Scientist: A lone tryptophan sits beside a tyrosine in one loop of this site, on a flavodoxin from Cytophagia. The binder is an 84-residue minibinder.

The target sequence is MSDKKIAIIYGSDTGATENVANLLNDKIGPDKVELLEVSNISPDDFLRYEIILMGIPTWYIGELQSDWDYFFPKFKEIDFTGKRTAFFGLGDQLGYPDSFVDGIGILAEVVLKNGGEVFGYWSKDGYEFDESLGVAPSGDFYGLVLDDDNQHEMTEERIDKWLEQIKSDLA

The starting binder is NPDDPEDREEHRRRFQRRHNEGNLALLAELRKKGDYKSVRRAVGVARHIIYYYEENGDYAKAREYAALREERERKLEEVARRNQ

Here is the predicted structure of the unmutated complex.
Amino acid sequence: MSDKKIAIIYGSDTGATENVANLLNDKIGPDKVELLEVSNISPDDFLRYEIILMGIPTWYIGELQSDWDYFFPKFKEIDFTGKRTAFFGLGDQLGYPDSFVDGIGILAEVVLKNGGEVFGYWSKDGYEFDESLGVAPSGDFYGLVLDDDNQHEMTEERIDKWLEQIKSDLA
Amino acid sequence: NPDDPEDREEHRRRFQRRHNEGNLALLAELRKKGDYKSVRRAVGVARHIIYYYEENGDYAKAREYAALREERERKLEEVARRNQ
């Protein structure tokens, strides 16, 4: 039985989101984090942790990554009351500028509707896109946005900055 | 059945195939346009089509779309210069 407070739960097609999840695990501390693939979990796994970081890429027009999509009917029924959540996701702002990182927003809206809290909002500065469901009403992204296809050189510094911004939320 | 590994794998393959069909249709439409945004988007979409065919072992198709992506990259450079 895990005594860890933080889960990182991710879905990945090409391995890029998995690599980010592993890097987050290493930087936060693997003694604090349970790293889980969405393809291998149940709704009860969400209930075990106080803090849940969710990772999802968007490589498709207006839809979730395939493993998240398969789980989504169950995800929509989870009671997130008392849970604090954050999101990270990869996208391609040049290839999919009208649905840039939509997956983050689709998941975050369910968490909010179902009583959960979202932290780790991220500035749109430095991105070029047209539309995104991943943008909250405040004008910030719901979570950390990365673009390895077009801005790979910025990925680790964005991760470090985001982790510093959410440091108190992770405590 | 969500608890069946074979059902999850079938769902994943079907989902990915449908998405690639959408990307192929999108790329075909984008190639009809010569504006900066459409050409830039075609480069990105082609990359994901290449990934799909490589993952599924269709290396002939992957090479075909790699050549297309290279042509769109050259067009993107041309269009970017024109917009200066």

Colleague: The complex structures are predictions, and every effect on binding is computed from them rather than measured.

Scientist: What does H11→F do, in the binder's first helix?

Colleague: The starting design has no reliable placement on the target, so H11 has no known partners. The swap is predicted to destabilize the complex. The mutant's placement is just as uncertain, so contacts offer no explanation.

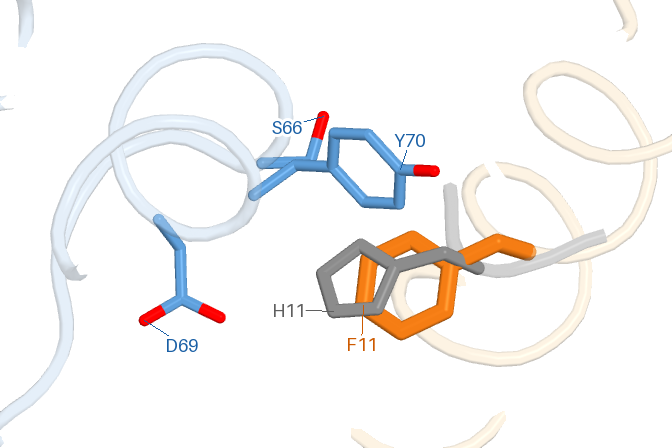
H11→F near target S66, D69 and Y70, with the old side chain gray, the new one orange and target residues blue. Dashes in these pictures mark polar contacts in a single prediction; the text follows the consensus of the predictions, so the two can differ.

Scientist: And R41→Q, in the second helix?

Colleague: R41 likewise has no contacts we can trust. Predicted affinity rises, and this becomes the best design so far. The binder now settles into a defined position, with Q41 hydrogen-bonding to the backbone of target G95 and lying against G95 and P97. A neutral amide, shorter than arginine, seems to suit this loop, where glycine leaves the backbone accessible.

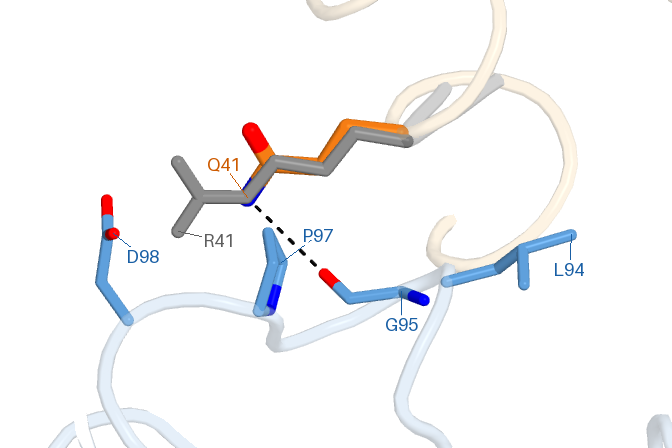
R41→Q with target L94, G95, P97 and D98.

Scientist: Q41 has that hydrogen bond to target G95. What happens with Q41→D?

Colleague: The predicted effect is strongly negative, and the binder loses its defined position. Aspartate is shorter and normally cannot donate a hydrogen bond, so it probably cannot replace the amide. Its charge may also suit this acidic target poorly.

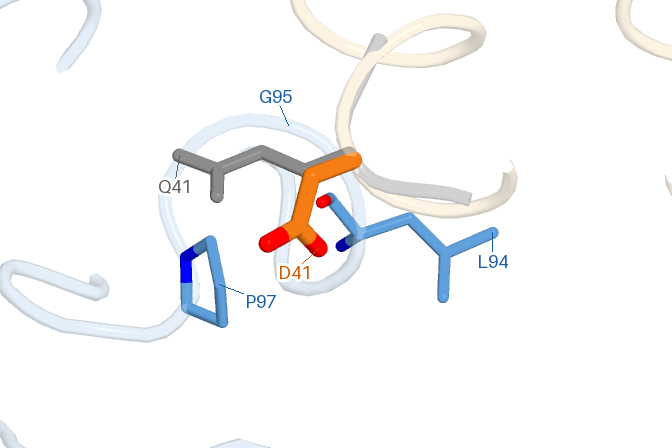
Q41→D with target L94, G95 and P97.

Scientist: Binder F15 rests against target S66 and D69. How does F15→Y fare?

Colleague: Predicted affinity holds steady, so F15 stays. Tyrosine keeps those contacts, touches target L64 and hydrogen-bonds to its backbone, while the backbone of binder N1 bonds to target Y70. The new bonds may only repay the cost of taking polar groups out of water.

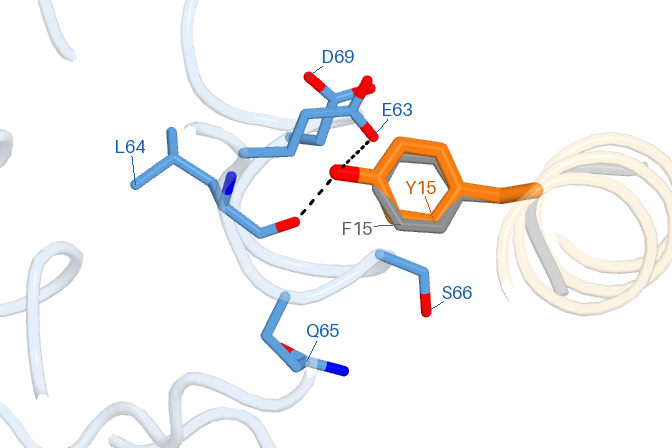
F15→Y with target E63, L64, Q65, S66 and D69.

Scientist: What about L26→Y? That first-helix leucine has no consistent partner on the target.

Colleague: This mutant is predicted to destabilize the complex. Y26 reaches target I61, and binder R12, Q16 and H19 gain contacts with the target's S12 backbone, D13 and E63, respectively. But binder N23 leaves target Y60, and Q41 loses its hold on G95. The larger ring may shift the binder, trading useful contacts for poorer ones.

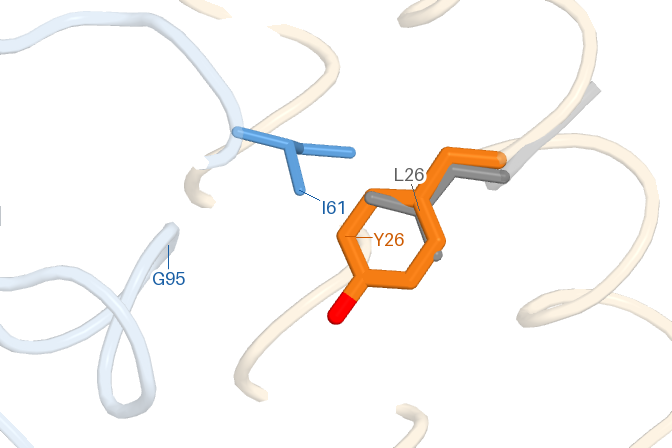
L26→Y with target I61 and G95.

Scientist: Q41 lies against target G95 and P97. What does a ring do there, with Q41→F?

Colleague: Predicted affinity falls sharply, and no dependable arrangement emerges. Aromatic rings often stack well on proline, but phenylalanine cannot supply the hydrogen bond to G95, which may matter more.

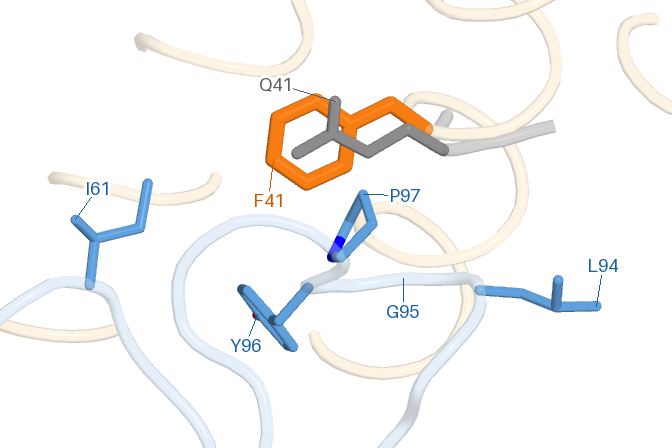
Q41→F with target I61, L94, G95, Y96 and P97.

Scientist: And Q41→W, replacing the same contacts?

Colleague: The predicted effect is negative, again with the binder's position unresolved. Tryptophan can donate a hydrogen bond, as can the original arginine, so a donor alone is evidently insufficient. Glutamine's size and reach probably count too, and it stays.

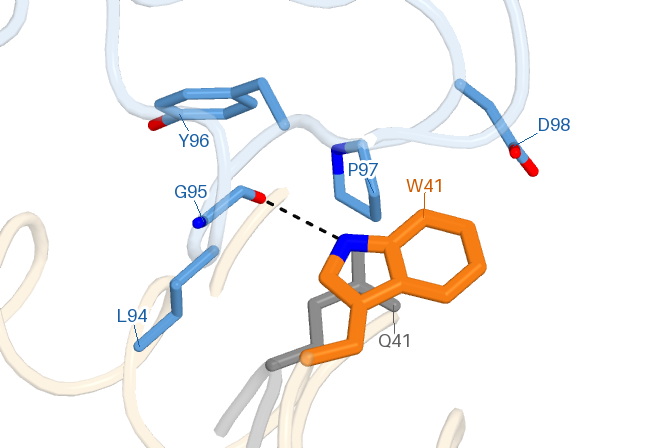
Q41→W with target L94, G95, Y96, P97 and D98.

Scientist: G44, in the binder's second helix, only grazes target D92 and G95. What comes of G44→W?

Colleague: It is predicted to destabilize the complex. W44 meets target L94, binder D3 and R18 form salt bridges with target K74 and E63, and the N1 backbone bonds to target Y70. Those gains don't explain the result, though such a large ring may fit awkwardly this close to the loop.

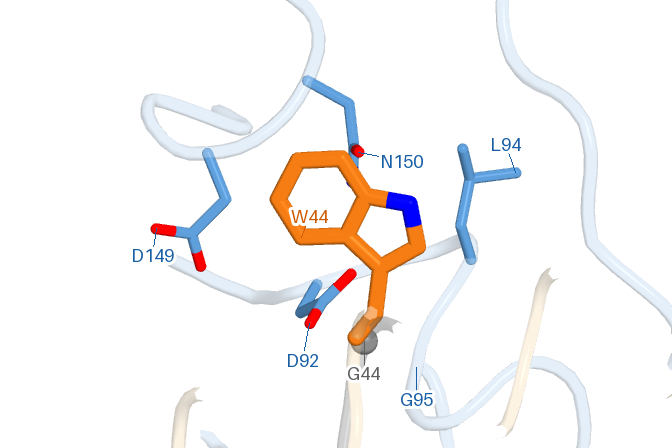
G44→W with target D92, L94, G95, D149 and N150.

Scientist: Binder D7 just brushes target Y70. Does D7→N matter?

Colleague: The predicted effect is neutral, and D7 stays. Asparagine brushes Y70 just as lightly, suggesting that the charge here contributes little.

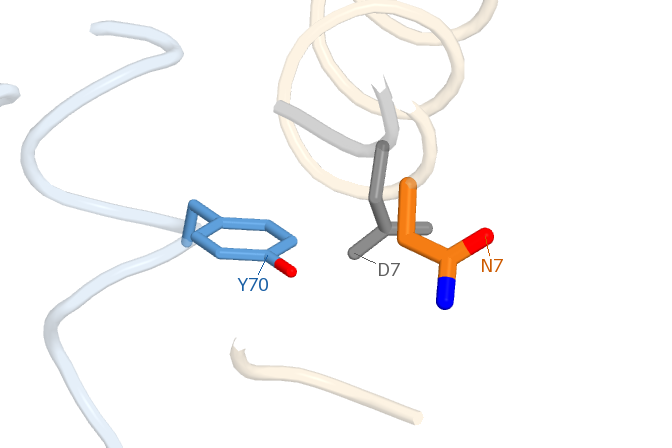
D7→N with target Y70.

Scientist: Q16, in the first helix, makes only faint contact with target D13. How about Q16→H?

Colleague: That swap is predicted to stabilize the complex, and it joins Q41 in the best design so far. H16 sits against D13, and salt bridges appear from binder D3 to target K74 and binder R18 to target E63. The flat, polar ring may seat the helix better. The same bridges appear with G44→W, so they alone are no guarantee.

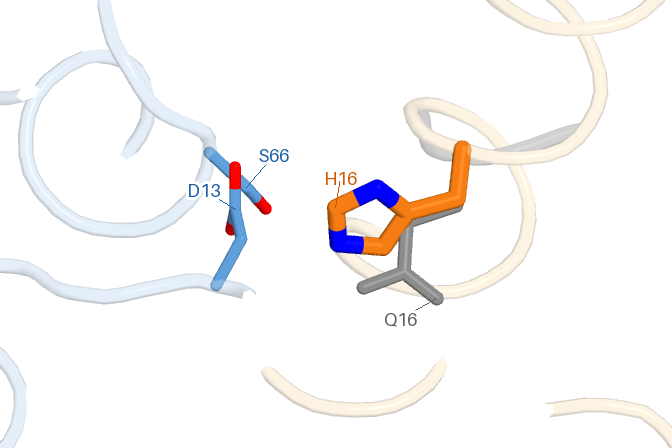
Q16→H with target D13 and S66.

Scientist: Binder F15 now touches target Q65, S66 and D69. What does F15→M give?

Colleague: Predicted affinity is about the same, so we keep F15. Methionine contacts target E63, S66 and D69, and binder R12 comes against S66. Since phenylalanine, tyrosine and methionine perform alike, covering this patch seems to matter more than having a ring.

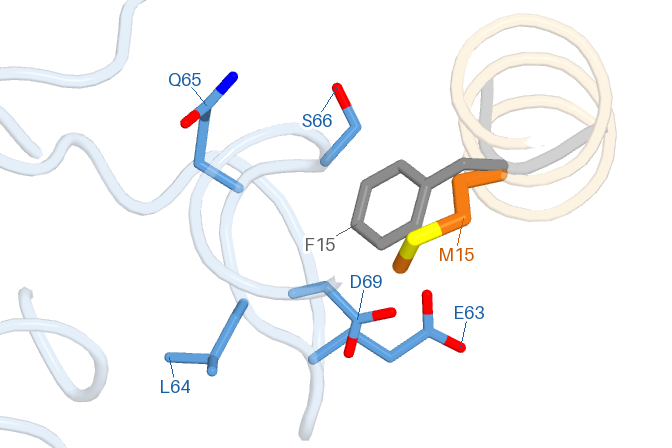
F15→M with target E63, L64, Q65, S66 and D69.

Scientist: Binder G44 now skims target D92, L94 and G95. What happens with G44→A?

Colleague: Predicted affinity rises substantially, making this the best design so far. A44 nestles against target L94, binder N23 meets target Y96, and binder Y51 meets target T14. Tryptophan also reaches L94, so size is probably the difference: a methyl group can fill a small gap without crowding it. Alanine also favors a helix more than glycine does.

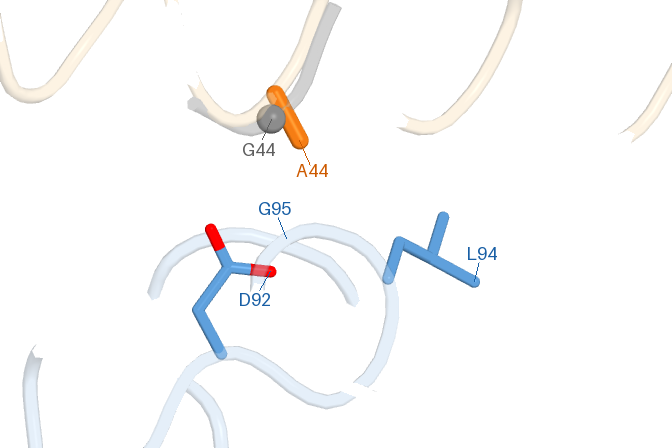
G44→A with target D92, L94 and G95.

Scientist: Binder H19 leans on target Y60. What about H19→T?

Colleague: There is no real change in predicted affinity, and H19 remains. Threonine keeps the Y60 contact and hydrogen-bonds to target E63. Binder P2 reaches target K74, and R8 touches target S39 and bonds to its backbone, but N23 loses target Y96. The gains and the loss may cancel.

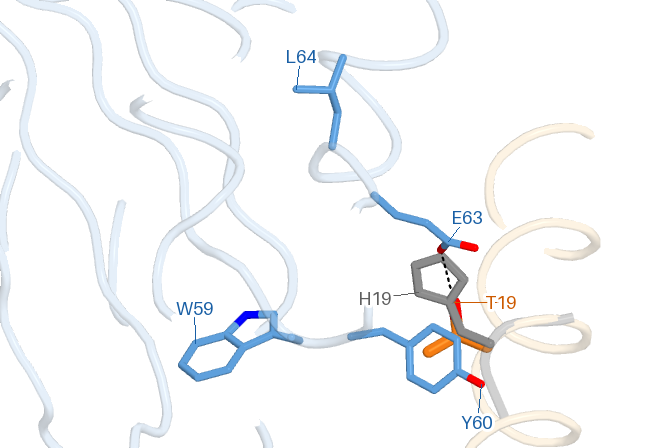
H19→T with target W59, Y60, E63 and L64.

Scientist: In the binder's opening loop, the N1 backbone hydrogen-bonds to target Y70. How does N1→A do?

Colleague: The predicted effect is negligible, so N1 stays. A1 only skims target K74, binder P2 also loses its hold on Y70, and binder R8 gains contact with target S39. This end of the chain is probably flexible, with contacts that are easily exchanged.

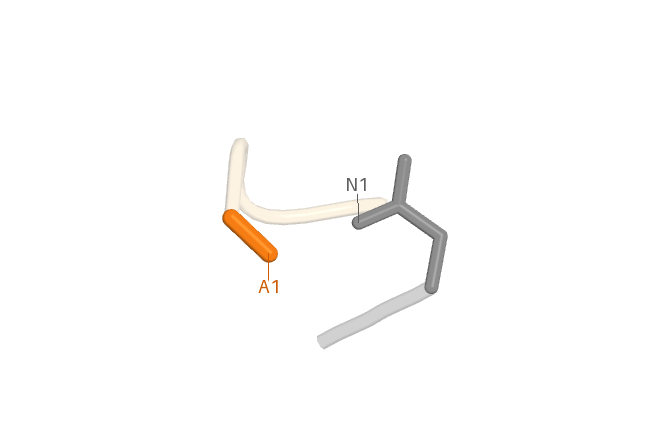
N1→A, with the old binder laid onto the new pose and no target residue close enough to draw.

Scientist: R47, in the second helix, forms a salt bridge with target D149. And R47→K?

Colleague: Predicted affinity stays level, and R47 is retained. Lysine preserves the bridge, though binder N23 loses target Y96. Either positive side chain appears to serve.

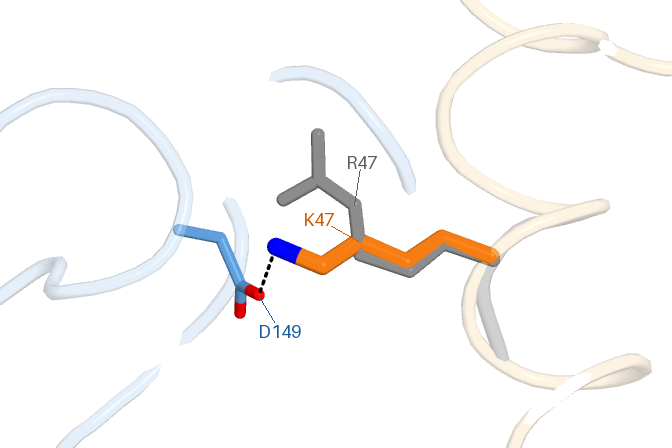
R47→K with target D149.

Scientist: Binder P2 rests on target Y70 and bonds to it through the backbone. What does P2→D do?

Colleague: The complex is predicted to be about as stable as before, so P2 stays. D2 forms a salt bridge with target K74 in place of the Y70 contacts, and binder N1 loses its bond to Y70 as well. It looks like an even trade.

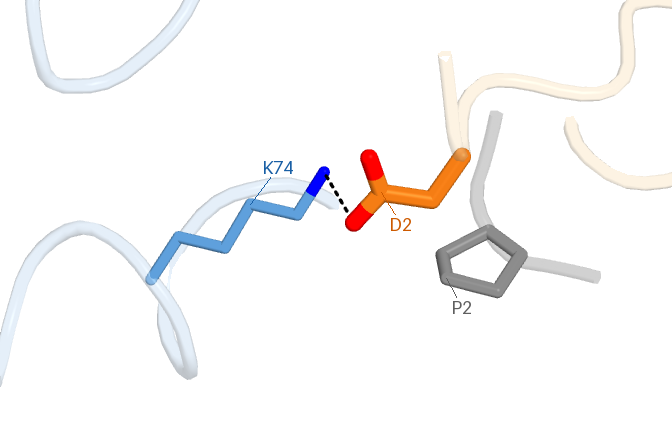
P2→D with target K74, the old binder laid onto the new pose.

Scientist: Binder R8, in the first helix, also lies against target Y70. How does R8→H fare?

Colleague: Predicted affinity is essentially unchanged, and R8 is kept. Histidine holds on to Y70, touches target S39 and hydrogen-bonds to target D67. Why those additions bring no benefit is unclear from the contacts.

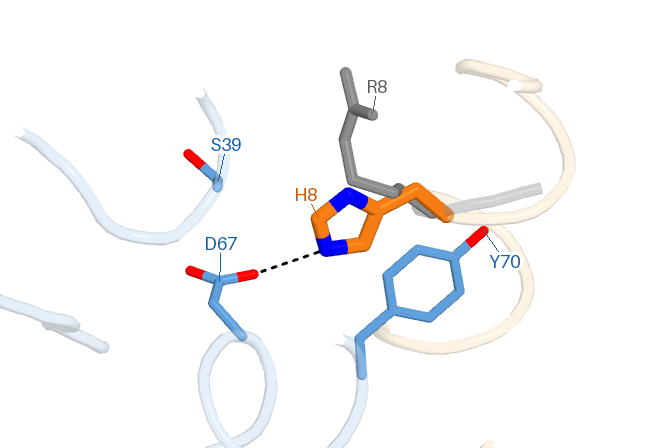
R8→H with target S39, D67 and Y70.

Scientist: Which design comes out best overall?

Colleague: The one carrying Q16→H/R41→Q/G44→A. Its predicted affinity is far above the starting design's, and its interface is modelled with confidence.

Its sequence is NPDDPEDREEHRRRFHRRHNEGNLALLAELRKKGDYKSVRQAVAVARHIIYYYEENGDYAKAREYAALREERERKLEEVARRNQ

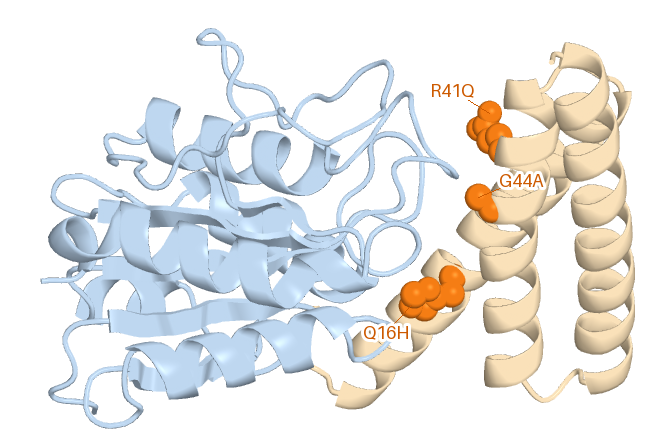
The whole final complex, with the target pale blue, the binder pale orange and the side chains that differ from the start as orange spheres.

Scientist: So what does this target want from a binder?

Colleague: The predictions favor a close fit between the second helix and the target loop from D92 to P97. That means glutamine at binder position 41, bonding to the G95 backbone, and a small alanine at 44, against L94. Nearby, binder H48 contacts target W59 and Y96 and bonds to D92, and N23 meets Y60 and Y96, though neither position is tested by a swap.

On the first helix, they favor histidine at 16 against target D13, and accept phenylalanine, tyrosine or methionine at 15. Positive side chains meet the target's acids: binder R12, R18, K37, R40 and R47 pair with D67, E63, D130, E128 and D149, respectively. Positions 1, 2, 7, 8, 19 and 47 tolerate the swaps tried.

The predictions disfavor arginine, aspartate or the large rings tried at 41, tryptophan at 44, tyrosine at 26 and, less certainly, phenylalanine at 11. Extra contacts alone often leave predicted affinity no higher, so side-chain size and fit appear to be the better guide.